Changing a minibinder against a transcriptional regulator

The target is a transcriptional regulator, or possibly one domain of it: MTDVSLEYVRKHQKAPMTHPLFDFDLKRVSRTHYITGKAAINFPHAGSTTGGWHFLSYFDRDSGIAKVSLAGIHYPDTTDFFGDAGVIDVTDELAMRGWSEDGKRLFMADHCRAAADMVMKWVLSDSKHCNVEVADWFPSSETKQRLLEILNSGRRKLLAFDKLQKMEAWLSSQ

The starting design is a minibinder of 63 residues: NERLIRASLEVAEKLREVGEIDDDEAADYVEALENYNPTEKQLRVLLAMLQQEYAHYLARKAR

Co-folded model of the target and the binder:
């Protein structure tokens, strides 16, 4: 089965003794199951910003809470749409915040790829509302253009899924 | 702990109702809060996180 949806992920979710929200296992992070979504959007990379999005902490070492989402598990696998664009090694950045796994490199979507993944999660769903706000999140023309380039790279695949029109309508409203 | 769980579930439902989280993300919160034993510290951090997200939504909507 190569058609990935949020319903598929939910159906195959196991109920372990600890929930990942309260005991997140860094061993689950990889280049193909990289951190994405709201945690990635809110991550304060050096010299980078998404407007006003950095007011939530998704990595709280004291409580052990890590509210993270992984590509291909909580988000659809967007590799067929976008390749590895914007998937970056954050091992040192996470280690500075107390999050490390010996012998393992950790990967995360940069802000543009995270937004693109959030758009794709919405596009592939039945939801009417996409919560990505391009002008608000990407005020610089450089980062806005990069987001649009990533999204455009997935147009051919979106046509094959009969979802291109949904994305085009959303883009025109941005 | 039951008060904090109930409060967290209420805010998560408000976020789902306004479209800031989807049904699967809301179900994850319900699963975590109802079927696991989070500590009071974990619940206070989670509730604060949810309240901040809802406050952010309200501020955006007021623009």
């Amino acid at each position: 089965m190569t058609d990935v949806s949020l319903e598929y992920v939910r159906k195959h979710q196991k109920a372990p003794m600890t929930h990942p929200l309260f005991d997140f296992d860094l061993k689950r992070v990889s280049r193909t199951h990289y951190i994405t979504g709201k945690a990635a959007i809110n991550f304060p990379h050096a010299g980078s910003t998404t407007g006003g999005w950095h007011f939530l902490s998704y990595f709280d070492r004291d409580s052990g809470i890590a509210k993270v989402s992984l590509a291909g598990i909580h988000y659809p696998d967007t590799t067929d749409f976008f390749g590895d664009a914007g998937v970056i090694d954050v091992t040192d950045e996470l280690a500075m915040r107390g999050w490390s796994e010996d012998g393992k490199r950790l990967f995360m979507a940069d802000h543009c790829r995270a937004a693109a993944d959030m758009v794709m999660k919405w596009v592939l769903s039945d939801s009417k509302h996409c919560n990505v706000e391009v002008a608000d999140w990407f005020p610089s023309s450089e980062t806005k253009q990069r987001l649009l380039e990533i999204l455009n790279s997935g147009r051919r695949k979106l046509l094959a899924f009969d979802k291109l029109q949904k994305m085009e309508a959303w883009l025109s409203s941005q | 702990n039951e008060r904090l769980i109930r409060a967290s579930l209420e805010v998560a439902e408000k976020l789902r109702e306004v479209g800031e989280i989807d049904d699967d993300e809301a179900a994850d919160y319900v699963e975590a809060l109802e079927n696991y034993n989070p500590t009071e510290k974990q619940l206070r951090v989670l509730l604060a996180m949810l309240q901040q997200e809802y406050a952010h939504y309200l501020a955006r909507k007021a623009r």

In the starting complex, the binder's second and third helices lie against the target's Leu21 and Phe22, and the third also runs along the target loop bearing Tyr58, Ser63 and Ile65. Binder carboxylates form salt bridges with the target's Lys38 and Lys121. All structures here are predicted, and every outcome is computed from them rather than measured.

1. Changing aspartate 24 to threonine and glutamate 31 to serine gives a mutant that is predicted to bind more weakly. Both sit in the second helix, where Asp24 has no stable partner and Glu31 only grazes the target's His19. The mutant cannot be placed reliably on the target, so contacts offer no explanation.

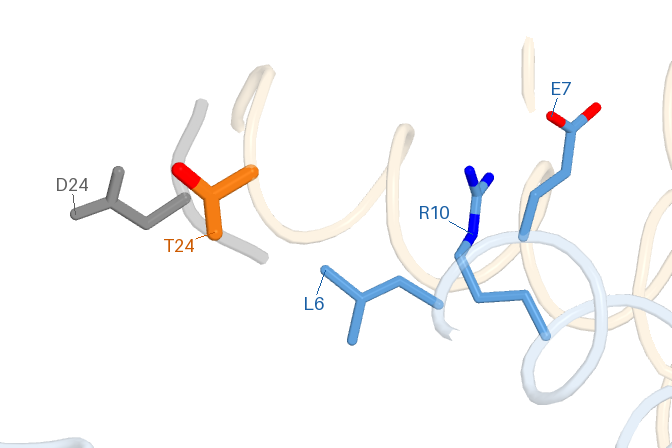
Aspartate 24 to threonine with the target's Leu6, Glu7 and Arg10; in close-ups the old side chain is gray, the new one orange and target residues blue. Throughout, dashed lines are the polar contacts of just the one model drawn; the description keeps to bonds found in a majority of the models.

2. Alanine 32 to serine, in the second helix, is predicted to be harmless. Alanine rests against the target's His19 and Phe22, whereas serine meets Leu21 and Phe22 and hydrogen-bonds to the Leu21 backbone. Contacts lost elsewhere, with the target's Thr18 and Ser63, may offset the new bond. Alanine stays.

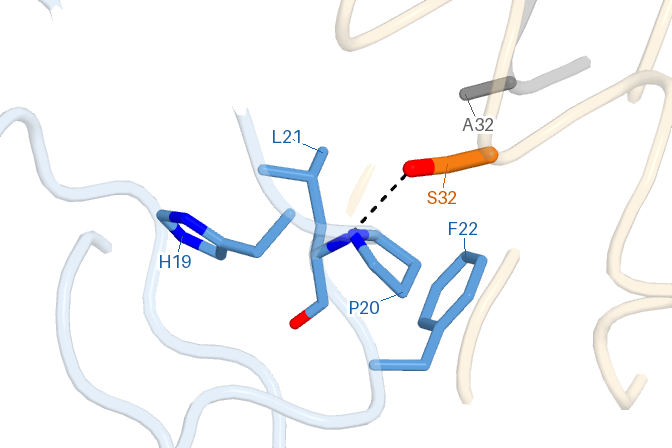
Alanine 32 to serine with the target's His19, Leu21 and Phe22.

3. With glutamate 20 changed to asparagine, the design is predicted to bind about as well as before. This loop residue hydrogen-bonds to the target's Lys38 and Asn131 through its backbone, which any side chain might allow. Asparagine keeps those bonds and adds another to Lys38, without evident benefit.

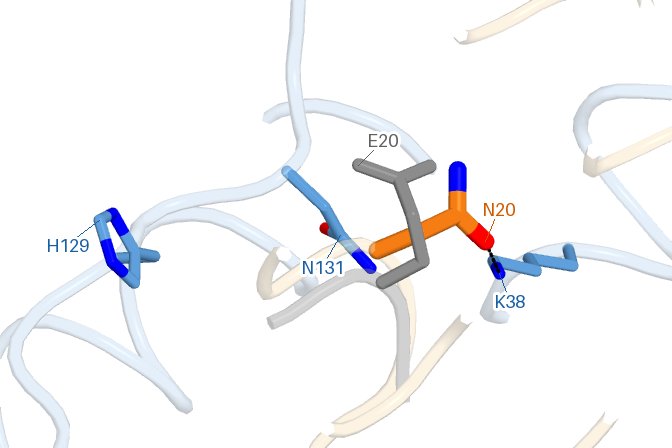
Glutamate 20 to asparagine with the target's Lys38, His129 and Asn131.

4. Glutamate 53 to tyrosine, in the third helix, leaves predicted binding about the same. A salt bridge to the target's Lys38 gives way to a ring lying against Lys38 and Phe55. The added nonpolar contact plausibly pays for the lost charge pair, but no more.

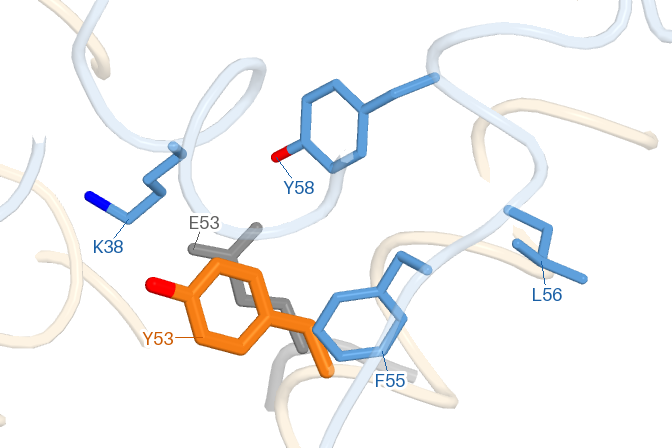
Glutamate 53 to tyrosine with the target's Lys38, Phe55 and Tyr58.

5. Glutamate 20 to histidine is predicted to be harmless. The backbone bonds to the target's Lys38 and Asn131 survive again, suggesting that the main chain does the work here. The starting design remains the best design so far.

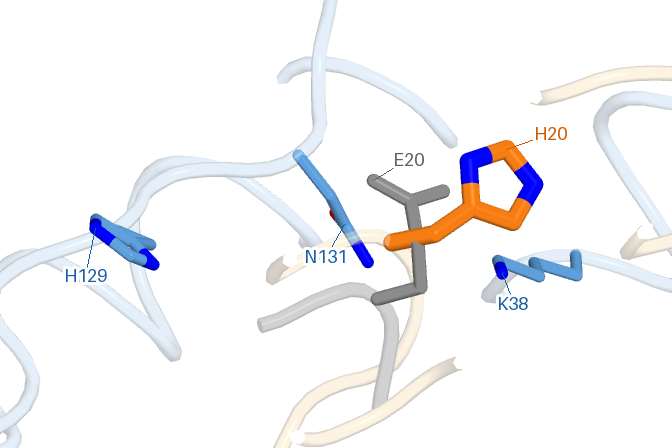
Glutamate 20 to histidine with the target's Lys38, His129 and Asn131.

6. The aspartate 24 to valine mutant is expected to be a weaker binder. Asp24 has no consistent target contact to lose, and the mutant's placement is uncertain. Valine, like the threonine tried earlier, is uncharged and branches close to the backbone, so it may suit this helix poorly, though contacts cannot confirm that.

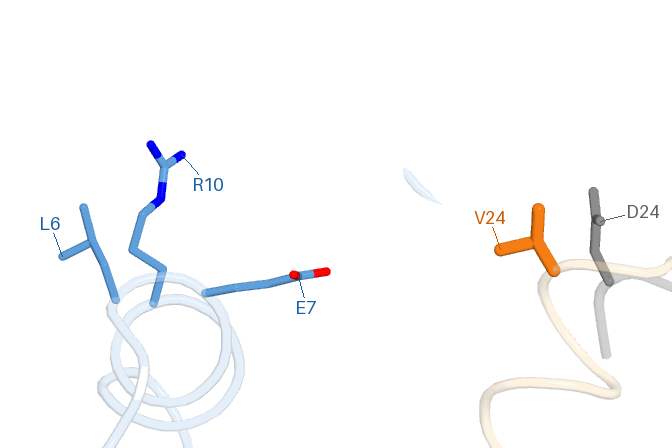
Aspartate 24 to valine with the target's Leu6, Glu7 and Arg10.

7. Changing tyrosine 36 to lysine gives a mutant that is predicted to bind more tightly. In the loop after the second helix, tyrosine leans on the target's Pro16, Thr18 and His19, whereas lysine hydrogen-bonds to His19 through its backbone. The binder's Asp28 and Tyr29 now reach the target's Phe22, which binder residues Pro38 and Gln42 release. Removing the ring may let the second helix settle against this target loop. Lys36 is carried forward.

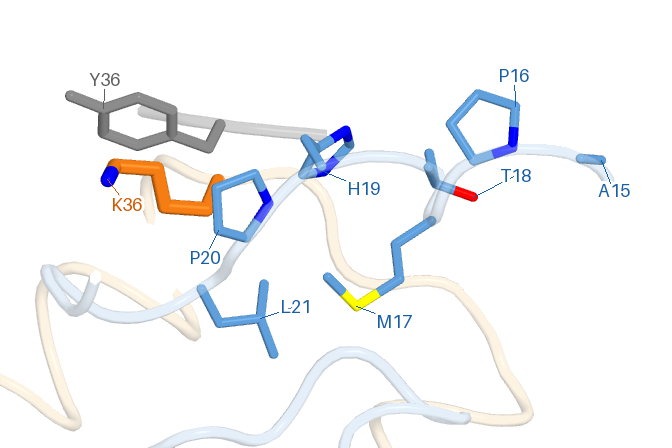
Tyrosine 36 to lysine with the target's Pro16, Thr18, His19 and Leu21.

8. Together, glutamate 34 to arginine and lysine 36 to arginine are predicted to make little difference. Position 34 has no lasting target contact either way. Arg36 keeps the backbone bond to the target's His19, and adds contact with Leu21 and a salt bridge to Asp23. Extra contacts need not improve a prediction, and neither change is kept.

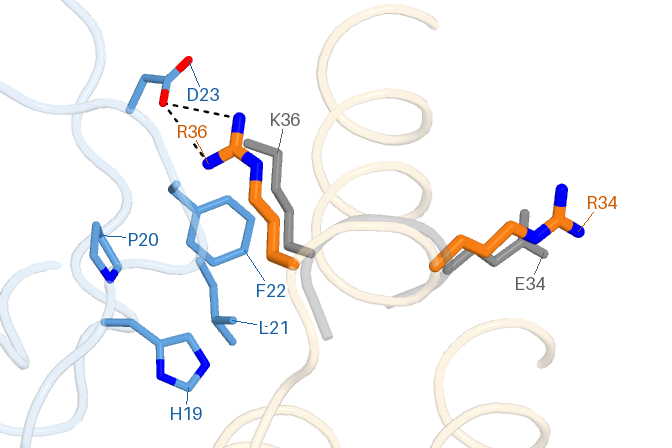
Lysine 36 to arginine and glutamate 34 to arginine with the target's His19, Leu21 and Asp23.

9. The mutant combining proline 38 to tryptophan and threonine 39 to leucine is predicted to bind far worse. In this binder loop, Pro38 sits against the target's Leu21 and Thr39 brushes Thr18. Trp38 instead meets the target's Phe22 and Ile65, while Leu39 finds no regular partner. The binder shifts, and its Lys36 loses the bond to the target's His19. A bulky ring replacing a rigid proline could explain this, but the two changes are not separated.

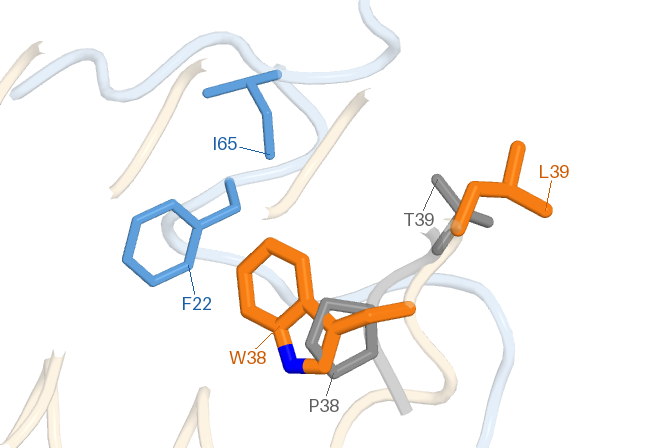
Proline 38 to tryptophan and threonine 39 to leucine with the target's Phe22 and Ile65, the old binder laid onto the new pose.

10. Alanine 32 to proline is predicted to be harmful. Both residues touch the target's Leu21 and Phe22, but the binder's Asn37 loses its backbone bond to the target's His19. Serine was tolerated here, so the likely trouble is that proline lacks the amide hydrogen a helix needs.

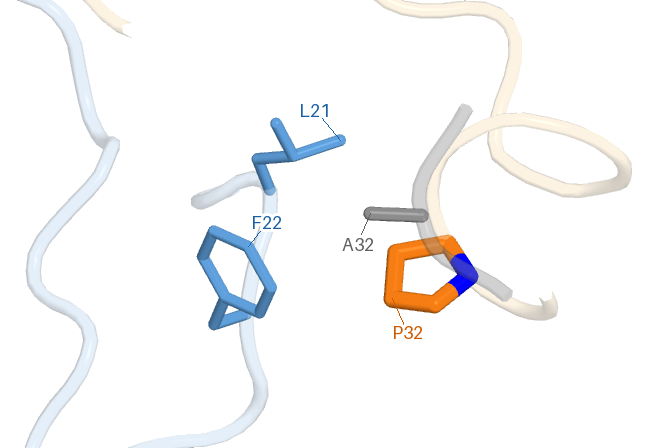
Alanine 32 to proline with the target's Leu21 and Phe22.

11. With tyrosine 29 changed to isoleucine, the design is expected to be a far stronger binder. From the second helix, tyrosine touches the target's Phe22 and Lys67, and isoleucine only Phe22. In the third helix, Val45 and Ala48 gain contact with the target's Phe55, and Lys41 forms a salt bridge with the target's Asp62, though some other contacts disappear. A more compact hydrophobic side chain may let both helices seat better. This becomes the best design so far.

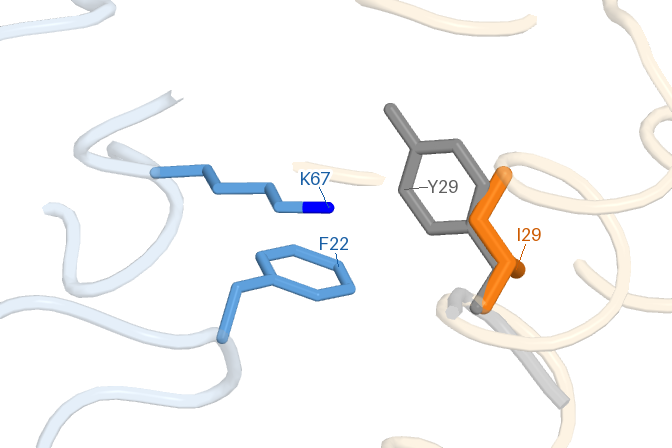
Tyrosine 29 to isoleucine with the target's Phe22 and Lys67.

12. Leucine 46 to isoleucine, in the third helix, is predicted to be harmless. Leucine only skims the target's Phe22 and Ile65. Isoleucine sits more firmly on Ile65, while the binder's Glu20 loses its backbone bond to the target's Asn131. These similar side chains seem interchangeable, and leucine stays.

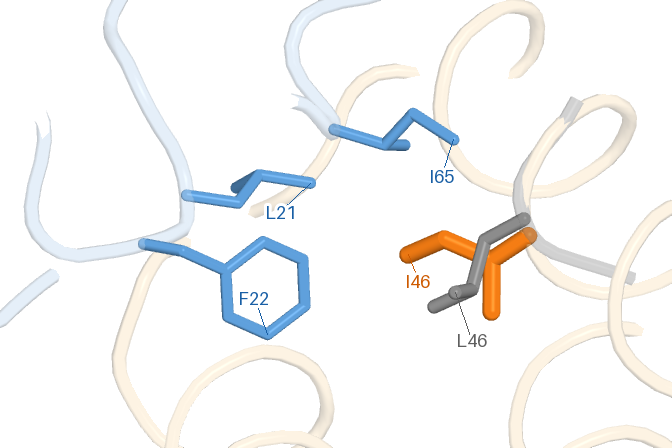
Leucine 46 to isoleucine with the target's Leu21, Phe22 and Ile65.

13. The arginine 60 to tyrosine mutant is predicted to bind more weakly. Late in the third helix, arginine forms a salt bridge with the target's Glu133. Tyrosine still touches and hydrogen-bonds to that residue, so the missing positive charge probably matters. The binder's Asp24 also loses a salt bridge it has by now formed with the target's Lys121.

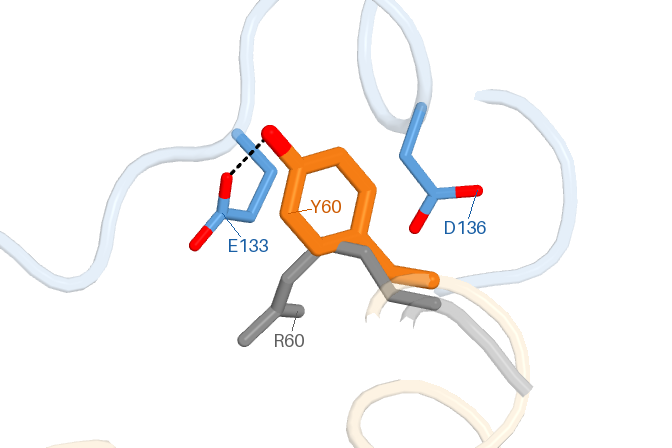
Arginine 60 to tyrosine with the target's Glu133 and Asp136.

14. Lysine 36 to arginine with leucine 50 to alanine is expected to give a far weaker binder. Arg36 keeps the bond to the target's His19 and adds one to the Leu21 backbone, and position 50 has no regular target contact either way, so contacts do not explain the loss. Arg36 was tolerated in an earlier pair, which casts suspicion on Ala50. Leucine may support the binder's own fold from the third helix, but that change is never tested alone.

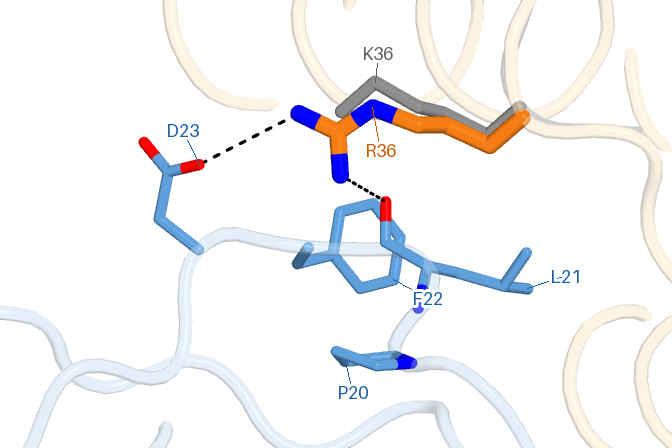
Lysine 36 to arginine with the target's Leu21, Phe22 and Asp23.

15. Glutamate 20 to glutamine with asparagine 35 to glutamate is predicted to be helpful. In the best design so far, Glu20 lies near the target's Glu133, another negative charge. Glutamine removes that pairing and keeps the backbone bond to the target's Lys38, though not to Asn131. Position 35, in the second helix, has no stable target partner before or after. Relief of repulsion is plausible, but asparagine and histidine at position 20 did not help the starting design, and neither change is isolated. Both are carried forward.

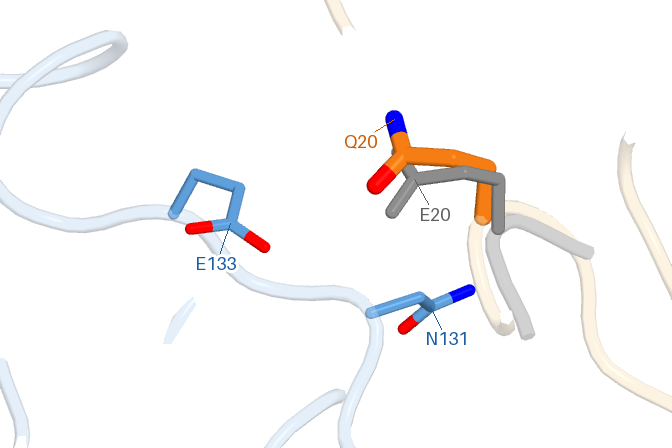
Glutamate 20 to glutamine with the target's Asn131 and Glu133.

16. Changing glutamate 25 to tryptophan gives a mutant that is predicted to bind far more weakly. From the second helix, glutamate forms a salt bridge with the target's Lys38 and a hydrogen bond with Asn131. Tryptophan lies against the target's Phe22 and Lys67 instead, and the binder's Gln20 and Arg60 lose their links to Lys38 and Asp136, respectively. The ring apparently cannot replace this polar network.

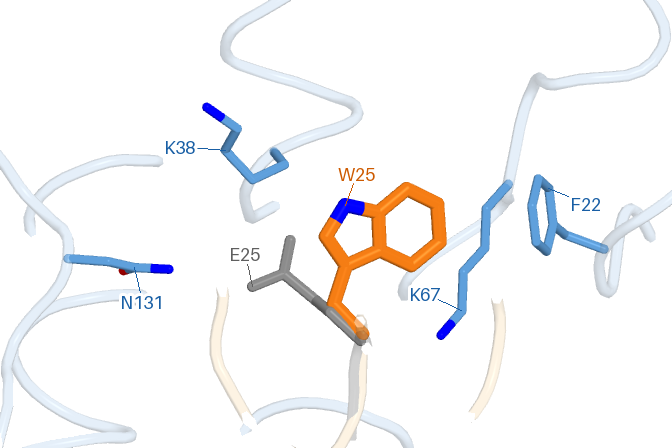
Glutamate 25 to tryptophan with the target's Phe22, Lys38, Lys67 and Asn131.

17. The mutant carrying glutamate 17 to glutamine and isoleucine 21 to tyrosine is predicted to bind worse. Position 17, in the first helix, only grazes the target's His129 either way. Loop position 21 lightly touches the target's Lys38 and Asn131, and as tyrosine also Tyr58. Such faint contacts do not explain the outcome, and both changes are dropped.

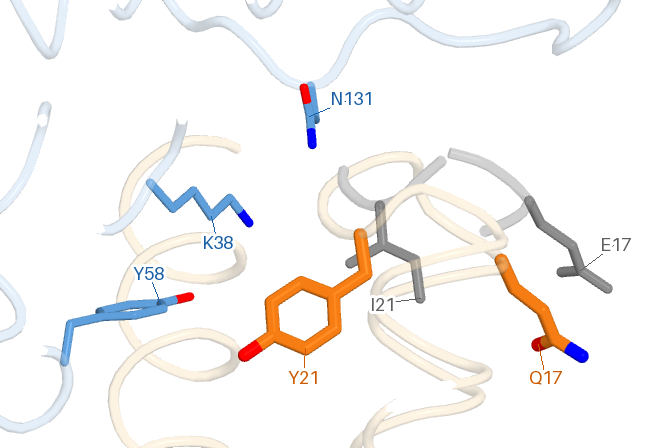
Isoleucine 21 to tyrosine and glutamate 17 to glutamine with the target's Lys38, Tyr58 and Asn131.

The best design overall is mutant 15, which combines glutamate 20 to glutamine, tyrosine 29 to isoleucine, asparagine 35 to glutamate and tyrosine 36 to lysine. It is predicted to bind far more tightly than the starting design, with a confidently modelled interface.

Its sequence is: NERLIRASLEVAEKLREVGQIDDDEAADIVEALEEKNPTEKQLRVLLAMLQQEYAHYLARKAR

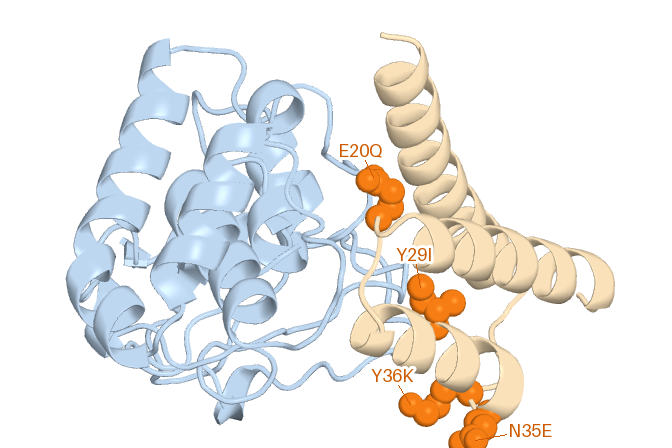
The final complex, with the target pale blue, the binder pale orange and side chains that differ from the start as orange spheres.

The predictions favor a binder with compact nonpolar side chains against the target's Leu21 and Phe22, supplied here by Ile29, Ala32, Pro38 and Leu46. The binder's Val45, Ala48 and Met49 cover a second hydrophobic patch around the target's Phe55. The clearest gains come from replacing tyrosines, with isoleucine at binder position 29 and lysine at 36, where the backbone bonds to the target's His19.

Around these patches, the predictions favor complementary charges: binder Glu25 facing the target's Lys38, binder Asp22 and Asp24 facing Lys121, and binder Arg60 facing Glu133 and Asp136. Binder position 20 works through its backbone and accepts several polar side chains. The predictions argue against aromatic rings in place of the charges at 25 and 60, proline at 32 and valine at 24. With less certainty, because the changes come in pairs, they also warn against adding bulk at 38 and 39 or shrinking Leu50.